# Side-chain replacements in a minibinder against a bacterial SET domain-containing protein

The target was a bacterial SET domain-containing protein with the sequence: MVIAETDSRFEVRPSGVPGAGAGLFARVDLPAGAELEVVGVLVERDSPPDFCSHFADCHKFRVGEKWLLVPLGFGGMVNHSDAPNTTHHVRGDRVFLRTLRPVAAGEELFLCYAPAARTRMGLI

The starting minibinder had the sequence: SQDEKDVAIILRLFKGYRQQFRLMGKSEEEYLKMEKDILNGPYDKEHWRSMVKNSPNLQKILNQ

This is the structural model for those sequences.
Amino acid sequence: MVIAETDSRFEVRPSGVPGAGAGLFARVDLPAGAELEVVGVLVERDSPPDFCSHFADCHKFRVGEKWLLVPLGFGGMVNHSDAPNTTHHVRGDRVFLRTLRPVAAGEELFLCYAPAARTRMGLI
Amino acid sequence: SQDEKDVAIILRLFKGYRQQFRLMGKSEEEYLKMEKDILNGPYDKEHWRSMVKNSPNLQKILNQ
């Protein structure tokens, strides 16, 4: 199924991080605690679909003990920063990014990737 | 079968990856190479090769 991304509060633009390609940006001012659901495909950890998504290994989100969400939309476009302006949380089988502070229109969104994800960077 | 379920999920992933690559500004050539590299790179060599060999839809991707 093709993933439709309809949240007008966000847009994809070239990242301000050298070499990162595209990034996710706020189109409007966002309050602290604003949320974006990470749309994607749940795959079982260490299954054939998991191994078929190695290009996204740095962006997958753990969902419980045995599942990963492979992001296929805006949630997969958020780059890493050691000083992020978002964090993530899991509710059931769904993952959400949440702003840690107010984010101005035009500002790039960042997440601090898990240590394992940072170790795997470039493994495609 | 479990193989049929896995292939269905893989095809959903590939459909989404194609759109994701466009969002990232990557070329069609980069996407097609990634598809083939994934299908040629087994995580469980024997089972993986059997699943790919027996799936007409995955064979179409390999032979593009």

All structures and binding outcomes described here were predicted by computation, and none was measured in an assay.

## 1. G16A and M34F

The first candidate, with G16A in binder helix 1 and M34F in helix 2, ranked lower than the starting design, which remained the reference. G16 had only grazed target L72, and M34 had no consistent partner. The candidate could not be placed reliably on the target, so its contacts offered no explanation.

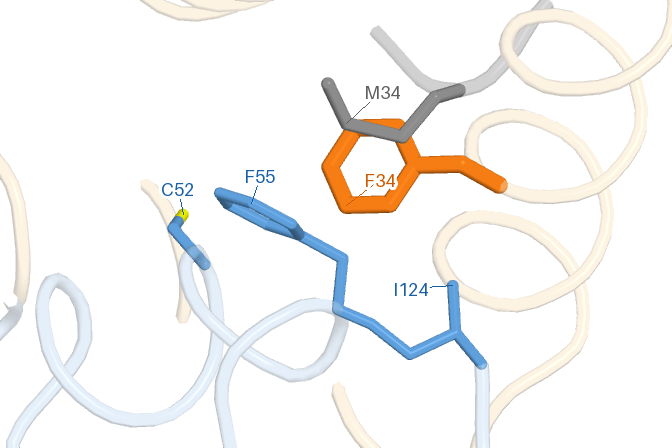
M34F overlaid on the reference pose near target C52, F55 and I124, with the old side chain gray, the new one orange and target residues blue. Dashes in these pictures mark polar contacts in a single prediction; the text counts only contacts that most of the models share.

## 2. D6F and Y17L

D6F and Y17L, both in helix 1, were predicted to destabilize the complex greatly. D6 had rested against target P48 and P49, while Y17 had contacted target S53, F55, V70 and L72 and hydrogen-bonded to the S53 backbone. No dependable pose emerged. Leucine may have been too short to replace the ring, although D6F could also have contributed.

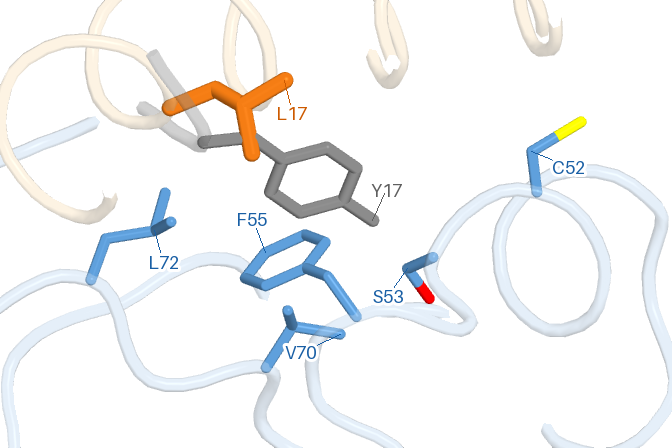
Y17L beside target S53, F55, V70 and L72.

## 3. D6V, F21N, M24F and W48V

Combining D6V, F21N and M24F in helix 1 with the loop replacement W48V gave a large predicted loss. The original side chains had met the target at P48 and P49 (from D6), F55 (from F21), M77 (from M24), and P48 and C52 (from W48). With so much altered and the binding mode uncertain, no single cause stood out.

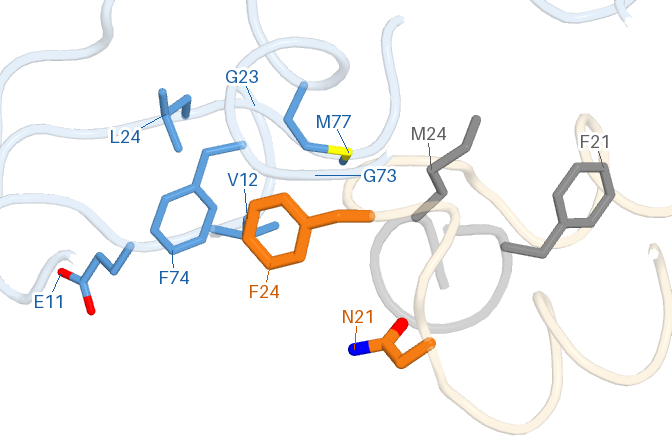
M24F and F21N overlaid on the reference pose near target V12, G73, F74 and M77.

## 4. Y17F and P42L

The candidate with Y17F in helix 1 and P42L in helix 2 ranked far higher and became the reference. Lacking the hydroxyl, F17 lost the hydrogen bond to target S53 but still lay against S53, F55, V70 and L72. Whereas P42 had made no stable contact, L42 covered target P48, F51 and C52. Binder W48 shifted from target C52 to S47 and F51, and binder Q20 lost its hydrogen bond to target G73. Added nonpolar burial plausibly outweighed the lost bonds, though neither replacement was tested alone.

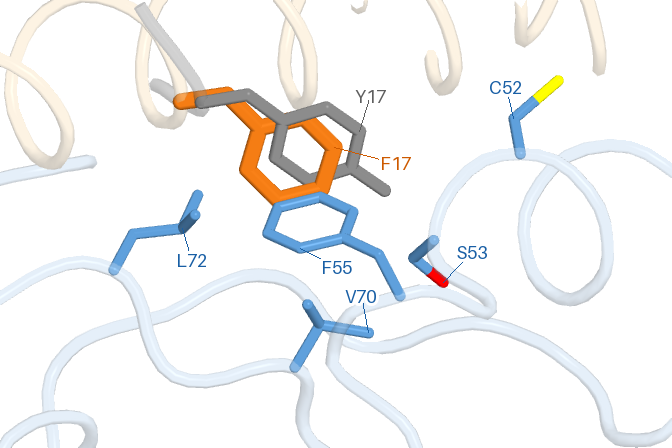
Y17F beside target S53, F55, V70 and L72.

## 5. F17V and M24Y

F17V and M24Y in helix 1 were predicted to impair binding severely. V17 kept only target F55, giving up S53, V70 and L72. Y24 brushed target G73 and F74 in place of the methionine's contact with target M77. Valine probably left the ring's space underfilled, and rigid tyrosine may have fitted less well than flexible methionine.

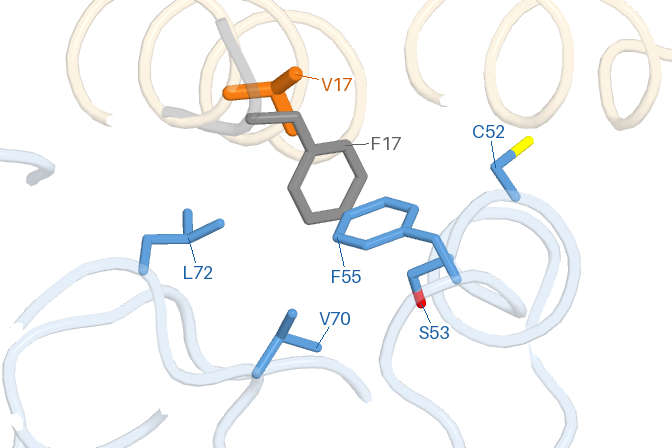
F17V with target S53, F55, V70 and L72.

## 6. G41F and W48K

With G41F in helix 2 and W48K in the loop, the candidate scored far below the reference. F41 settled against target F51, which glycine had scarcely reached, but K48 retained only target P48, losing S47 and F51. A slender, charged lysine was presumably a poor substitute for the broad indole ring.

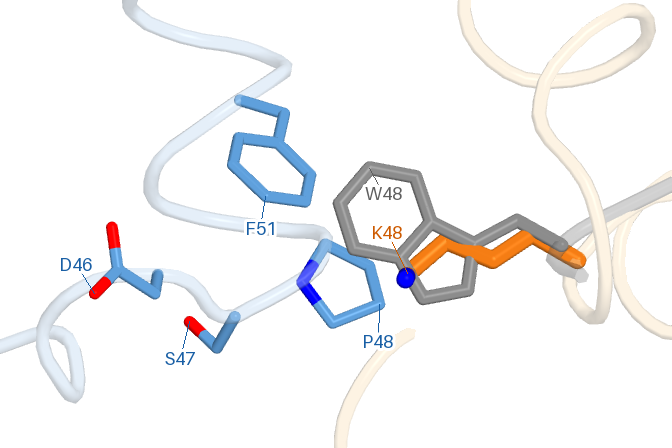
W48K near target D46, S47, P48 and F51.

## 7. D6N, L23R, M34F and H47E

D6N and L23R in helix 1, M34F in helix 2 and H47E in the loop produced a large predicted gain, and all four were carried into the new reference. L23 had merely skimmed target V12, whereas R23 donated a hydrogen bond to the backbone of target L72. F34 added target A56 to the F55 contact that M34 had by then acquired. N6 stayed on target P48 and P49 without aspartate's charge, and E47, like H47, had no regular partner.

Nearby, binder Q20 regained its bond to target G73, and binder F17 exchanged target F55 for A56. Backbone hydrogen bonding and fuller packing may both have helped, but the credit could not be divided. M34F had also appeared in the lower-ranking first candidate, among different companions.

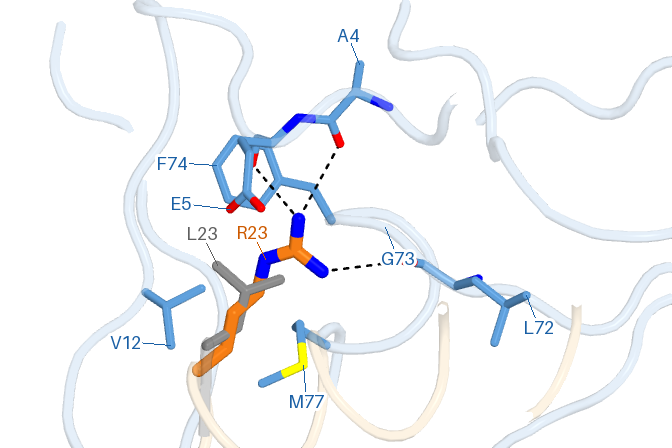
L23R near target V12, L72, G73 and F74.

## 8. I9T, F17Y, R23L and N40R

I9T, F17Y and R23L in helix 1, together with N40R in helix 2, ranked far lower than the reference. Restoring L23 removed the hydrogen bond to target L72. Y17 touched target F55 and L72 but lost S53, A56 and V70, and its original hydrogen bond did not return. T9 still met target P49 and position 40 remained unengaged, making the two reversions the likelier causes.

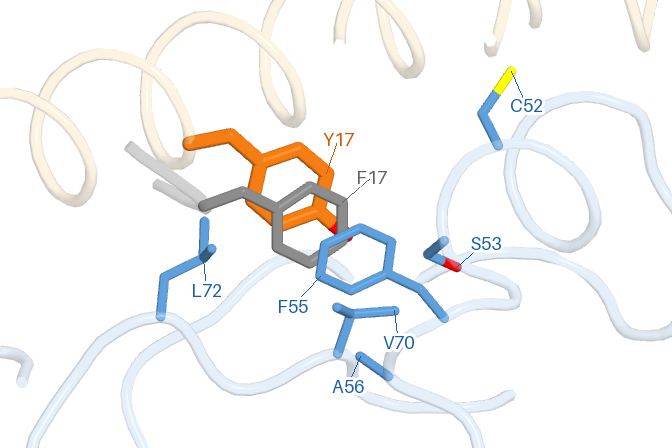
F17Y among target S53, F55, A56, V70 and L72.

## 9. I10L, R23V, F34Y and D37W

A large predicted loss followed I10L and R23V in helix 1 with F34Y and D37W in helix 2. I10 had contacted target P48, P49 and C52, and both helix 2 residues had adjoined target F55. Valine's side chain could not reproduce arginine's bond to target L72, but without a trustworthy pose this was only one possible cause.

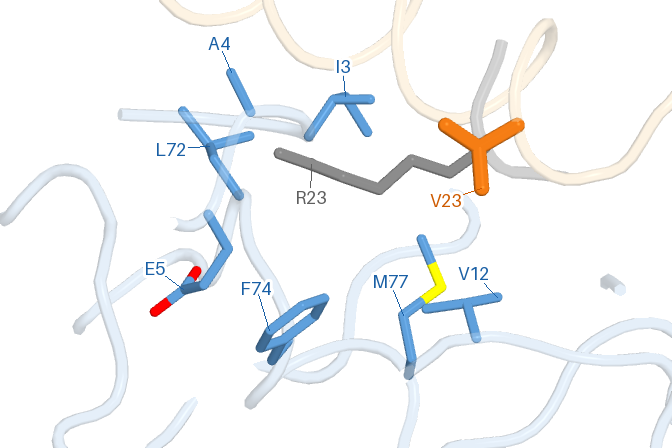
R23V near target V12, L72, F74 and M77.

## 10. L13P and K45I

L13P in helix 1 and K45I in the loop were predicted to destabilize the complex strongly. L13 had nestled among target V41, V43, P49 and V70, and K45 had leaned on target F51. The candidate's placement was unresolved. Proline, which lacks a backbone amide hydrogen, probably disturbed the helix as well as vacating a hydrophobic site.

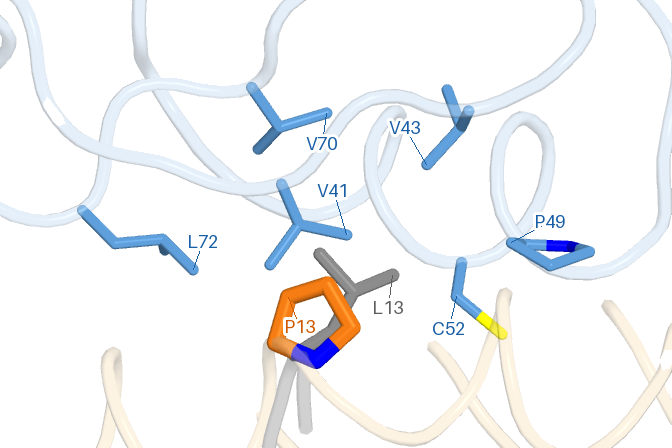
L13P overlaid on the reference pose among target V41, V43, P49 and V70.

## 11. Q20H and G41Y

The pairing of Q20H in helix 1 and G41Y in helix 2 scored far below the reference. Q20 had lain against target L72 and G73 and bonded to the G73 backbone, whereas H20 turned to target M77, which binder M24 no longer reached. Histidine perhaps could not match glutamine's hydrogen-bonding geometry. Y41 made firmer contact with target F55, apparently without compensating.

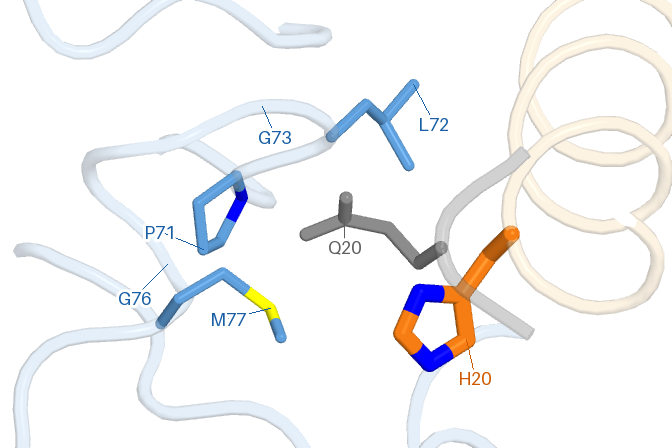
Q20H beside target L72, G73 and M77.

## 12. G16S and K45I

G16S in helix 1 and K45I in the loop were predicted to impair binding greatly. S16 reached target V2, where glycine had only grazed target L72, and I45 lost lysine's contact with target F51. The binder shifted, gaining contacts at target C52 and F55 but parting its R12 and L13 from target V41 and its F17 from target V70. As G16A had also accompanied a loss, position 16 may have had little room for a side chain.

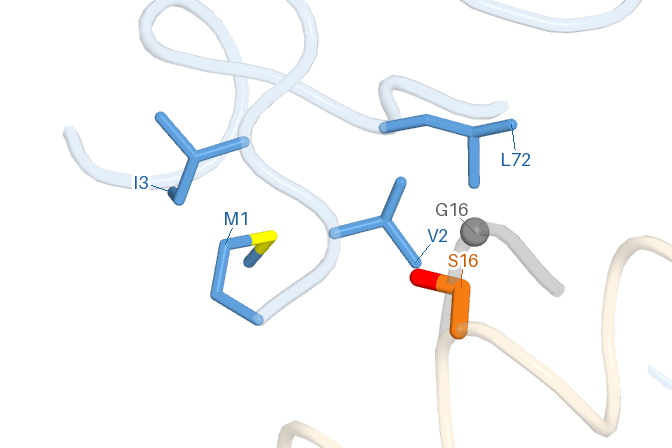
G16S near target M1, V2, I3 and L72.

## 13. N6D and M24Q

The helix 1 replacements N6D and M24Q ranked far lower. D6 preserved the contacts with target P48 and P49, but Q24 only brushed target A22 and M77, and binder R23 lost its bond to target L72. Polar glutamine likely suited target M77 less well than methionine had, although the restored charge at position 6 may also have mattered.

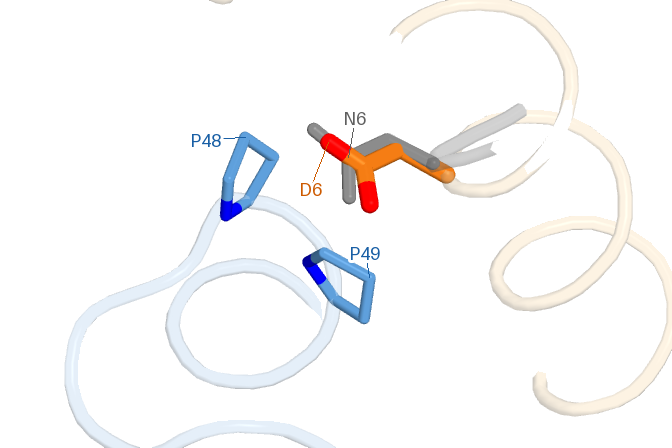
N6D beside target P48 and P49.

## 14. I10L, R12L, F17Q and R23K

Introducing I10L, R12L, F17Q and R23K along helix 1 brought a large predicted loss. All four original residues had touched the target, including R12 at target V41, and no reliable arrangement was found afterward. Placing an amide where the F17 ring had met target V70 and L72 was a plausible liability, as was shortening R23 to lysine.

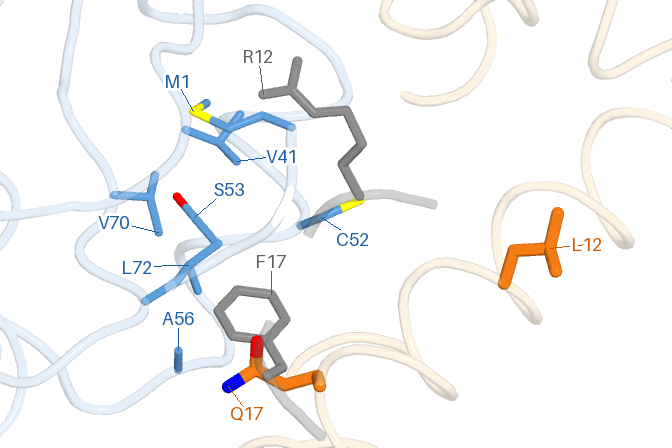
F17Q and R12L overlaid on the reference pose near target V41, S53, A56, V70 and L72.

## 15. N6T and Q20S

With N6T and Q20S in helix 1, the candidate scored below the reference. T6 maintained the contacts with target P48 and P49, whereas S20 lost both glutamine's packing and its bond to target G73. Binder F17 also left target V70, and binder M24 left target M77. Serine was probably too short to reach the target backbone.

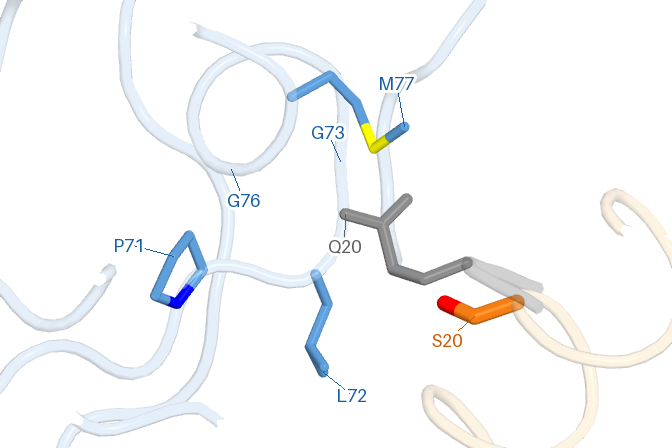
Q20S with target L72, G73 and M77.

## 16. Q20M and W48V

Q20M in helix 1 and W48V in the loop were predicted to destabilize the complex severely. The modelled pose was too uncertain to interpret. On chemical grounds, methionine could not donate glutamine's hydrogen bond to target G73, and valine was unlikely to span target S47, P48 and F51 as tryptophan had.

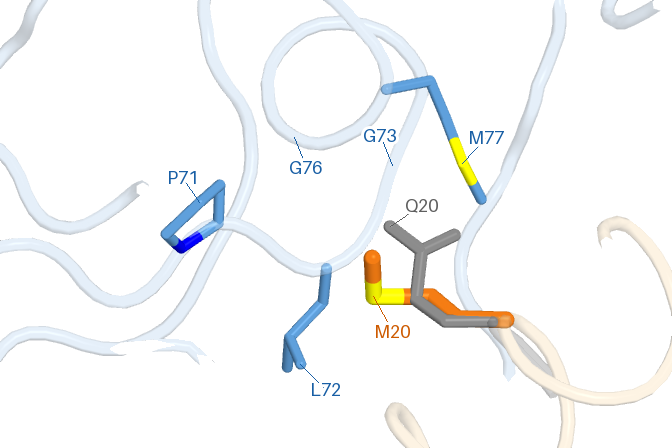
Q20M near target P71, L72, G73 and M77.

## 17. R12Y and D37W

The candidate bearing R12Y in helix 1 and D37W in helix 2 ranked far lower. Y12 and W37 kept their predecessors' partners, target V41 and F55 respectively. Binder L42, however, came away from target P48, F51 and C52, suggesting that added bulk had displaced useful packing elsewhere.

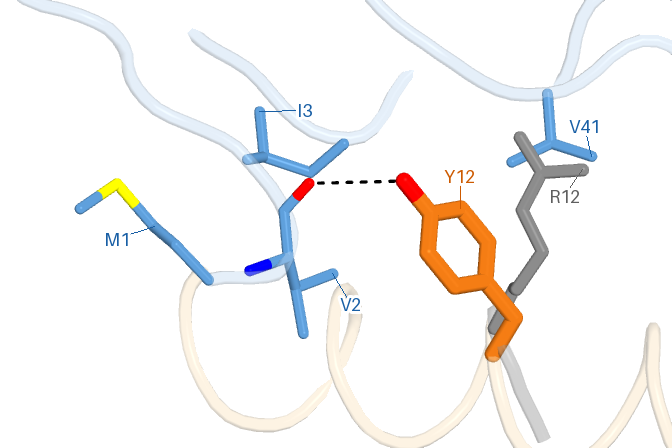
R12Y near target M1, V2, I3 and V41.

## 18. Q19F, I38M, L42F and M51L

Q19F in helix 1, I38M and L42F in helix 2 and M51L in helix 3 gave a large predicted loss. F42 and L51 retained the earlier contacts, F19 hardly reached target I3, and M38 traded target C52 for H54 while keeping F55. Binder R23 lost its bond to target L72, and binder F34 left target A56, so the cost may have been partly indirect.

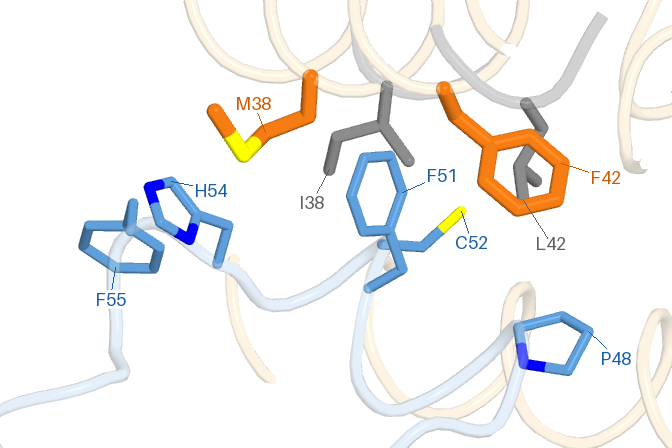
L42F and I38M with target P48, F51, C52, H54 and F55.

## 19. N6I, I9V, Q20A and I38L

N6I, I9V and Q20A in helix 1, with I38L in helix 2, were predicted to impair binding greatly. N6 and I9 had both adjoined target P49, and I38 had covered target C52 and F55. No credible pose resulted. Alanine necessarily removed the side-chain bond to target G73, but its share of the loss was unknown.

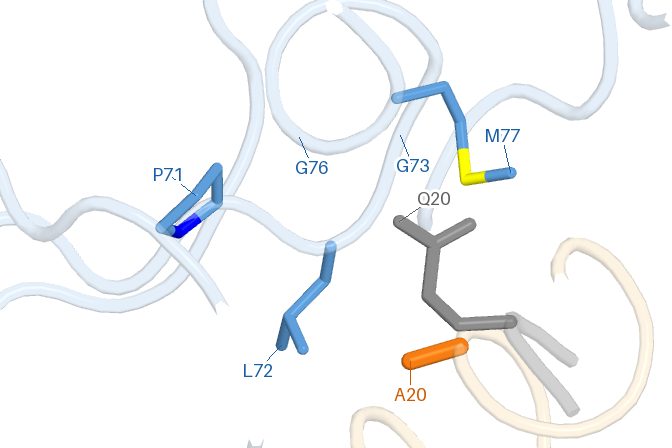
Q20A overlaid on the reference pose near target L72, G73 and M77.

## The best design and what the predictions favored

Candidate 7 was the best overall, ranking far above the starting design and differing from it by D6N, Y17F, L23R, M34F, P42L and H47E.

Its sequence was: SQDEKNVAIILRLFKGFRQQFRRMGKSEEEYLKFEKDILNGLYDKEEWRSMVKNSPNLQKILNQ

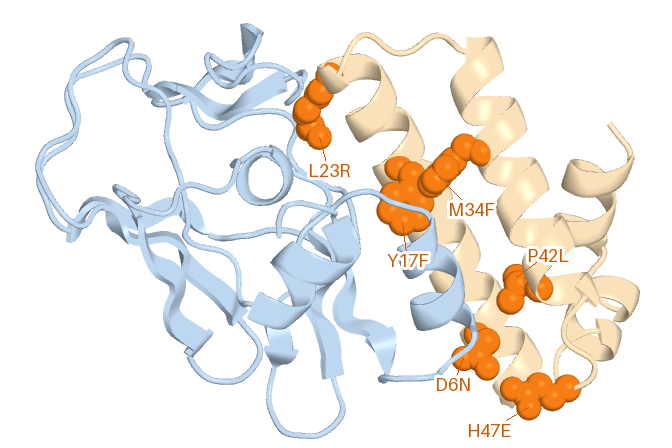
The final complex, with the target pale blue, the binder pale orange and side chains that differ from the start as orange spheres.

The predictions favored broad nonpolar coverage of the target's helical P48, P49, F51, C52 and F55. In the confidently modelled final interface, this came from the binder's aliphatic I9, I10, I38 and L42, aromatic F34 and W48, and M51, with neutral N6 alongside. Binder L13 and the unsubstituted ring of F17 extended the packing to target V41, V43, V70 and L72, while flexible M24 met target M77. At the target's L72–G73 loop, the preference was for long hydrogen-bond donors able to reach the backbone, supplied by binder Q20 and R23.

The predictions disfavored candidates with smaller or more polar residues at binder positions 17 and 48, proline within helix 1, replacements of G16, Q20, R23 or M24, or bulky aromatics at positions 37 and 41. Because every candidate combined several replacements, each of these positional preferences remained an inference.